# A nanobody against a Chloroflexota ubiquitin Mut7-C domain-containing protein

The target was a ubiquitin Mut7-C domain-containing protein from Chloroflexota, possibly represented here by just one domain. Its site comprised a strand, a neighboring helix and nearby loops.

Target sequence: MKIYLGGHLNFYHPQKGNWLAVELESPARLTEILQAAGIPLGEVHLVVINGEQVDLQEAMISAEAEVKLYPAVGGGK

Starting nanobody: EVQLQASGGGLVQPGGSLRLSCAASGIIFSGGLMSWYRQAPGKQREVVATILSDGSTRYQDSVEGRFTISRDMAKNTVYLQMNSLKPEDTAVYFCNALVYSGVLRQYWGQGTQVTVSS

Modelled complex:
Amino acid sequence: MKIYLGGHLNFYHPQKGNWLAVELESPARLTEILQAAGIPLGEVHLVVINGEQVDLQEAMISAEAEVKLYPAVGGGK
Amino acid sequence: EVQLQASGGGLVQPGGSLRLSCAASGIIFSGGLMSWYRQAPGKQREVVATILSDGSTRYQDSVEGRFTISRDMAKNTVYLQMNSLKPEDTAVYFCNALVYSGVLRQYWGQGTQVTVSS
């Protein structure tokens, strides 16, 4: 599966792409996926999973999930 | 090549304790994230505890306060101290590494059985 990194979040992608490639056999916490990929949790404002907004701290990601992340618009950092 | 070897499972009475170990090779823990998962009969495998490269930890609500994940950087080994064990903790426990190398990928150790029964 792939995670979309909206706005300036792609600057934290190890390869500067808009999509983080992720291979999961079992569901993992989104916060842990992001931390393993080096993406600061404080930069993520909006989490959309399968078209629905969810809380970052509670999100569990499966291999079939459609995940999109967006930063705060106009904020610092 | 990433290899994980889990050990330390067994049979224990309710209220008892066990310590699981996961020795890792082929990864540098400073850039990785390690977790313990468990799979009870008839259930999906679920994350139980995680330790990040900076040493911070996170737990499933049902085990918080009872389980402690820790790491020995010199031995490249992750531990799960399980206290106050309950029958519902009965499961096969797996260690897991989440490692980025072009793709963010999970790596698994072999399972170790934990059984909590009177």

Residues are numbered sequentially along each chain, without an antibody numbering scheme. All structures and shifts in binding were computed, not measured.

At the start, the binder's CDR3 lay along the target's Leu20–Glu23 strand and the following Leu24–Ala28 loop. All three CDRs reached the target's helix, between Glu32 and Ala36. Each mutant was built on, and compared with, the best design so far, called the parent.

## The helix face and CDR2

Phenylalanine in place of the binder's Leu98 was predicted to be neutral for binding. The ring kept leucine's contacts with the target's Ile33 and Ala36 and added Leu24 and Ala28. Meanwhile, the hydrogen bond to the target's Glu32 passed from the binder's Thr50 to its Tyr37. There was apparently room for a ring, but the extra packing brought no clear gain, and the parent stayed.

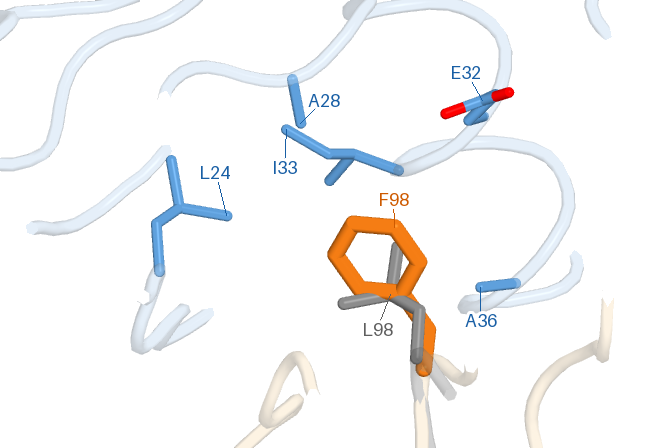
Phenylalanine (orange) in place of Leu98 (gray), with the target's Leu24, Ala28, Glu32, Ile33 and Ala36 in blue. Only one of the repeated predictions is pictured each time, with dashes for its possible hydrogen bonds; the description keeps to bonds found in a majority of the models.

With threonine in place of Arg58, isoleucine in place of Tyr59, tyrosine in place of Gly102 and lysine in place of Arg105, the binder was expected to underperform the parent. No reliable pose emerged. Arg58 had hydrogen-bonded to the target's Thr31 and Gln57 backbone, despite lying near the like-charged Arg29, and Arg105 had formed a salt bridge with the target's Glu23. Either could have been missed.

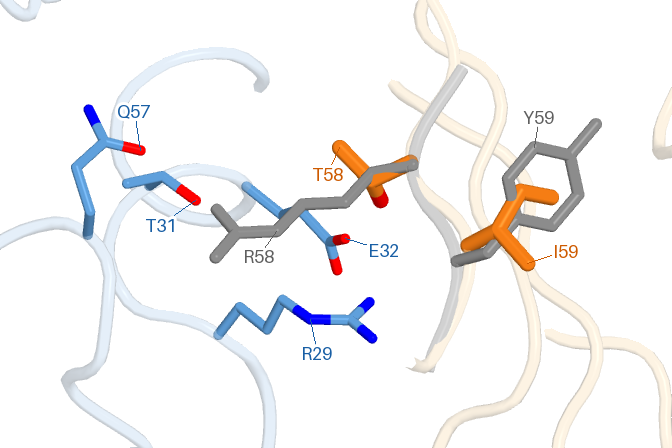
Threonine in place of Arg58 and isoleucine in place of Tyr59, laid onto the parent's pose near the target's Arg29, Thr31 and Gln57.

After valine in place of Leu33, isoleucine in place of Thr50, glutamate in place of Gly102 and arginine in place of Leu104, the modelled hold was far looser than the parent's. The complex could not be placed with confidence. Leu104 had rested against the target's Val22, Ile33 and Ala36, an unpromising setting for a charge. Isoleucine also lacks the hydroxyl that Thr50 had offered the target's Glu32, so the cause remained open.

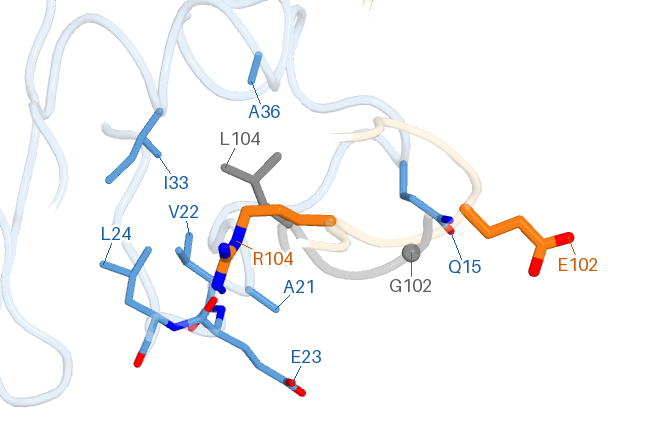
Arginine in place of Leu104 and glutamate in place of Gly102, laid onto the parent's pose near the target's Gln15, Val22, Ile33 and Ala36.

## CDR3, the strand and the CDR2 edge

Methionine in place of Leu98 and arginine in place of Tyr100 came next, giving a much looser predicted binder with no dependable pose. Both original residues had covered nonpolar target surface, Leu98 on the helix and Tyr100 at Pro14 and Leu20. Arginine may have suited that surface poorly, though it was not tested separately.

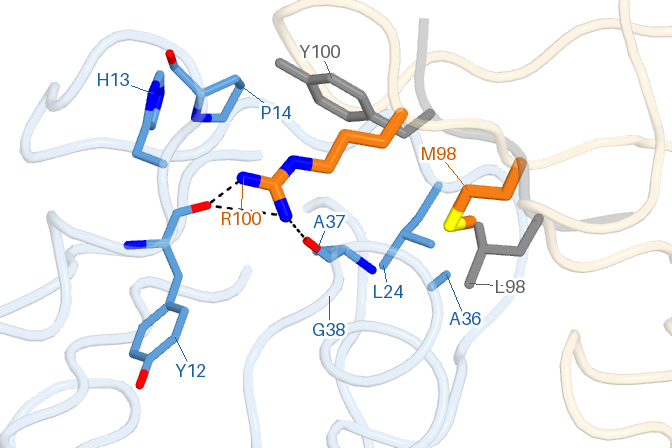
Arginine in place of Tyr100 and methionine in place of Leu98, near the target's His13, Pro14, Leu24 and Ala36.

Tryptophan in place of Leu104, on its own, was computed to be strongly unfavorable for binding and left the pose uncertain. Leucine had fitted between the target's strand and helix while its backbone hydrogen-bonded to the target's Ala21 and Glu23. The indole was probably too bulky to fit without disturbing that pairing.

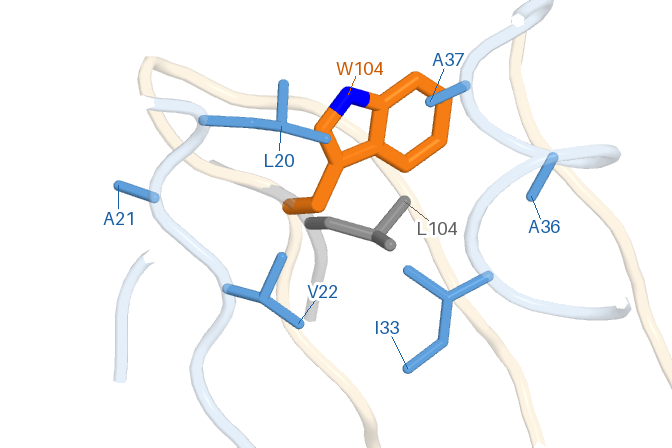
Tryptophan in place of Leu104, beside the target's Leu20, Val22, Ile33 and Ala36.

With glutamine in place of Tyr59, predicted binding tracked the parent closely. Tyrosine had only grazed the target's Arg29, and glutamine made no lasting contact, suggesting that this CDR2 position contributed little. The change was not kept.

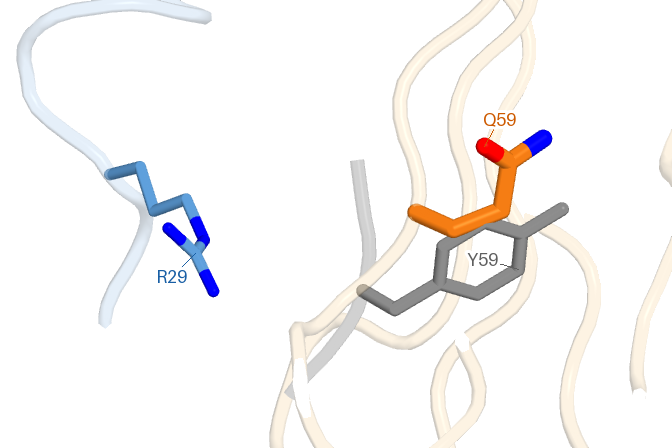
Glutamine in place of Tyr59, near the target's Arg29.

After valine in place of Thr50, methionine in place of Leu52, serine in place of Arg105 and valine in place of Gln106, the binder was predicted to hold on far more loosely. No trustworthy pose was found. Serine could not reproduce the salt bridge to the target's Glu23. Nor could the valine side chains supply the hydrogen bonds from Thr50 to the target's Glu32 and from Gln106 to its Glu25–Ser26 backbone.

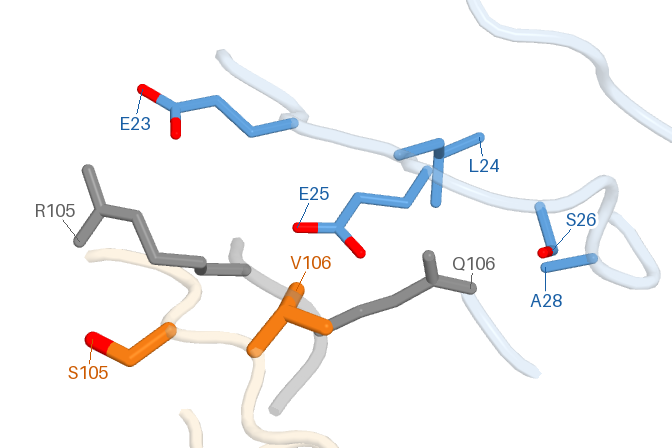
Valine in place of Gln106 and serine in place of Arg105, laid onto the parent's pose along the target's Glu23 to Ser26.

Another mutant combined isoleucine in place of Thr50, serine in place of Leu52, leucine in place of Tyr59 and phenylalanine in place of Leu104. It was a far weaker predicted binder, with an unresolved pose. Crowding at 104 would fit the tryptophan result, but Leu52's packing against the target's Gln35 and Thr50's hydrogen bond were also at stake.

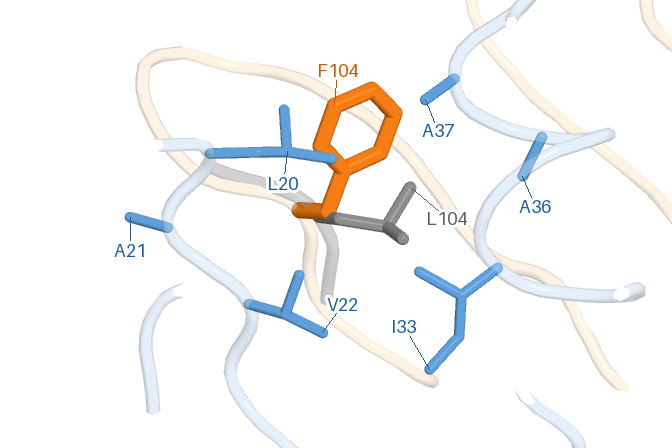
Phenylalanine in place of Leu104, beside the target's Val22, Ile33, Ala36 and Ala37.

Asparagine in place of both Arg105 and Gln106 was predicted to be highly unfavorable, and no convincing complex formed. Asparagine has no charge to pair with the target's Glu23, and its amide may have fallen short of the loop backbone that glutamine reached. Polarity alone seemed insufficient for this pair.

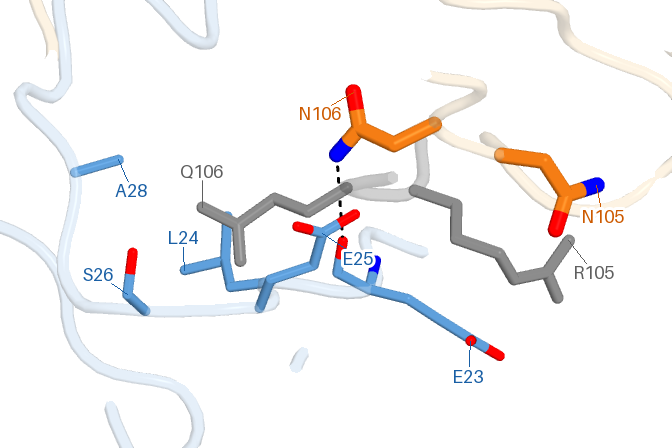
Asparagine in place of Gln106 and Arg105, along the target's Glu23, Leu24, Glu25 and Ser26.

With isoleucine in place of Thr57 and valine in place of Leu104, the mutant was expected to outbind the parent, and it became the new parent. Valine preserved the backbone pairing and the contacts with the target's Val22 and Ile33, while trading Ala36 for Leu20. The binder's Tyr37 took over from Thr50 at the target's Glu32, as in the first mutant. Position 57 made no steady contact before or after, but neither change could be credited alone.

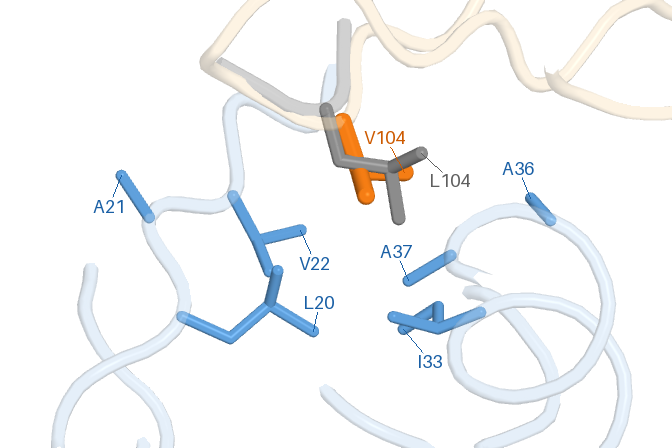
Valine in place of Leu104, beside the target's Leu20, Ala21, Val22 and Ile33.

## CDR1 and CDR3 at the helix

After aspartate in place of Phe29 and leucine in place of Val104, the modelled grip was much looser, with no reliable pose. Leucine had fitted in the starting design, so suspicion fell on the aspartate. Phe29 had no steady target contact, and the contacts did not explain the loss. Its ring may have supported the CDR1 fold.

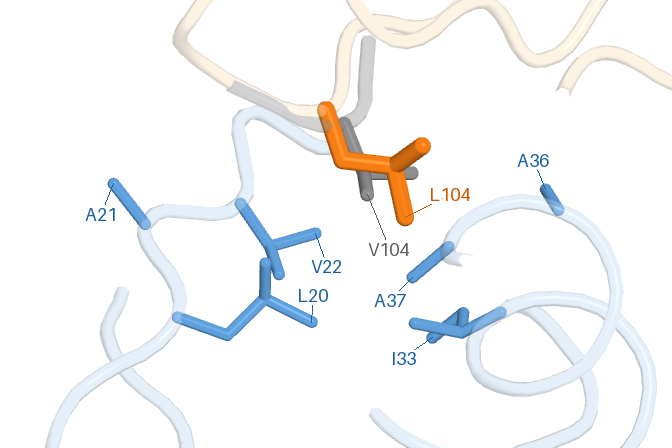
Leucine in place of Val104, beside the target's Val22, Ile33 and Ala36.

Threonine in place of the binder's Gly32 gave about as tight a predicted binder as the parent, which was retained. Glycine's backbone hydrogen bond to the target's Ala36 disappeared, and threonine established nothing in return. Elsewhere, the binder's Trp108 gained contact with the target's Glu25, while its Tyr100 left the target's Pro14.

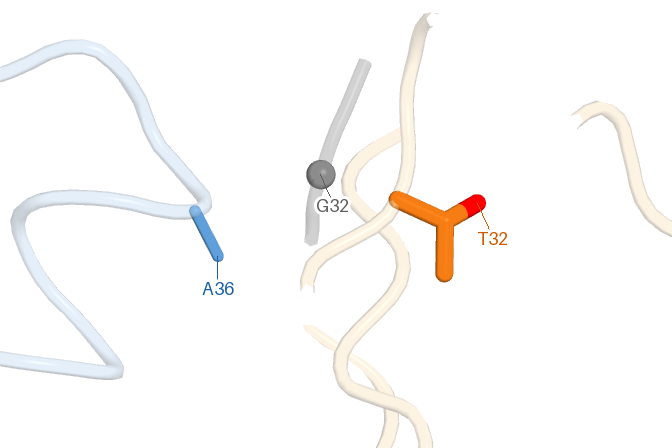
Threonine in place of Gly32, near the target's Ala36.

Phenylalanine in place of Leu33 and asparagine in place of Leu98 were together computed to be unfavorable. Leu33 had spanned the target's Glu32, Gln35 and Ala36, whereas phenylalanine touched only Ala36. Asn98 kept the target's Ile33 but lost Glu32. New hydrogen bonds from the binder's Ser35 and Thr50 to Glu32 apparently did not offset the thinner packing and lost bonds to the target's Ser26.

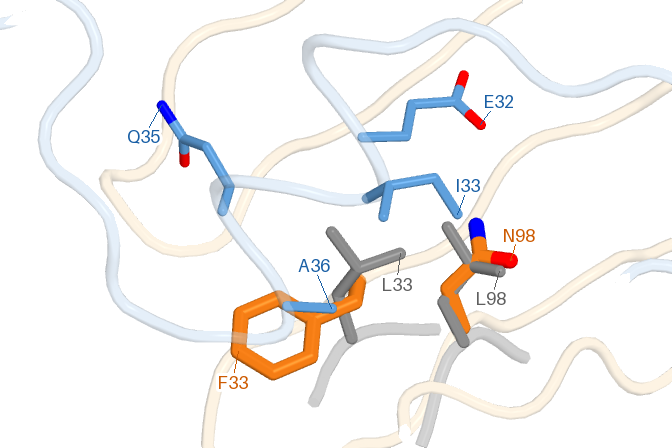
Phenylalanine in place of Leu33 and asparagine in place of Leu98, against the target's Glu32, Ile33, Gln35 and Ala36.

With glycine in place of Ser30, phenylalanine in place of Gly31, tyrosine in place of Leu98 and leucine in place of Val104, predicted binding surpassed the parent's, and all were carried forward. Tyr98 hydrogen-bonded to the target's Glu32 and packed against it and Ala36, giving up leucine's contact with Ile33. Leu104 kept the strand pairing and shifted toward the target's Ala36 and Ala37. Neither new CDR1 residue touched the target steadily. Tyrosine's hydroxyl, which phenylalanine lacked, was a plausible contributor, but no mutant isolated it.

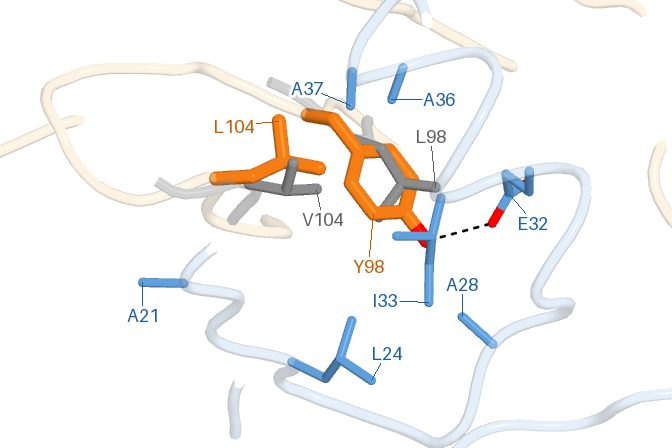
Leucine in place of Val104 and tyrosine in place of Leu98, near the target's Glu32, Ile33, Ala36 and Ala37.

After isoleucine in place of Tyr98 and phenylalanine in place of Tyr107, the binder was predicted to hold on far less tightly, and its pose became uncertain. Tyr107 had only brushed the target's Glu25, so losing Tyr98's ring and its bond to the target's Glu32 seemed the likelier cause.

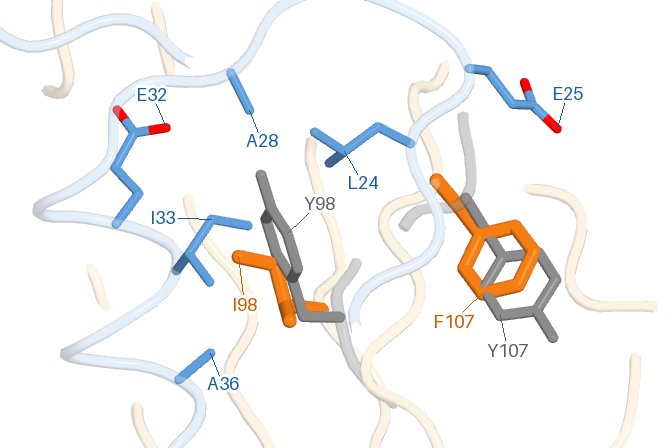
Isoleucine in place of Tyr98 and phenylalanine in place of Tyr107, near the target's Glu25, Glu32 and Ala36.

Asparagine in place of Gly32, tested alone, gave a tighter predicted binder and was kept. In this parent, glycine had scarcely reached the target's Ala36. Asparagine packed against that residue and hydrogen-bonded to its backbone, while the binder's Leu104 regained contact with the target's Ile33. The amide probably offered a reach and geometry that threonine had lacked.

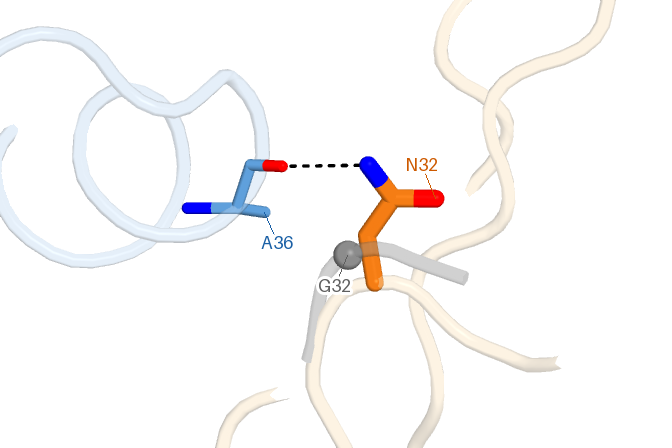
Asparagine in place of Gly32, beside the target's Ala36.

## The whole interface

That last mutant was the best overall, predicted to bind far better than the start, although its modelled interface was only moderately confident. It carried Gly30, Phe31, Asn32, Ile57 and Tyr98, with Leu104 restored.

Final nanobody: EVQLQASGGGLVQPGGSLRLSCAASGIIFGFNLMSWYRQAPGKQREVVATILSDGSIRYQDSVEGRFTISRDMAKNTVYLQMNSLKPEDTAVYFCNAYVYSGVLRQYWGQGTQVTVSS

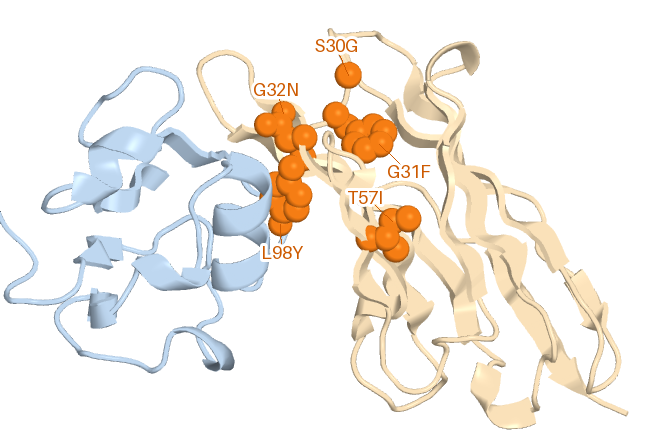
The final complex, with the target pale blue, the binder pale orange and side chains differing from the start as orange spheres.

Along the target's strand, the predictions favored CDR3 backbone pairing with Ala21 and Glu23, with leucine or valine at binder position 104 between strand and helix. The best designs also kept Val103 against the strand, Arg105 paired with the target's Glu23, and Gln106 and Trp108 along its Leu24–Ser26 loop.

At the helix, they favored asparagine at binder position 32 for the target's Ala36 backbone. With less direct evidence, they favored Leu33 and Leu52 for packing, and Tyr98 alongside Tyr37 as hydrogen-bond donors to the target's Glu32.

Tryptophan at 104 was the clearest thing to avoid. Combined changes also argued against phenylalanine or arginine there, shortening both 105 and 106, and introducing a charge at 29 or 100.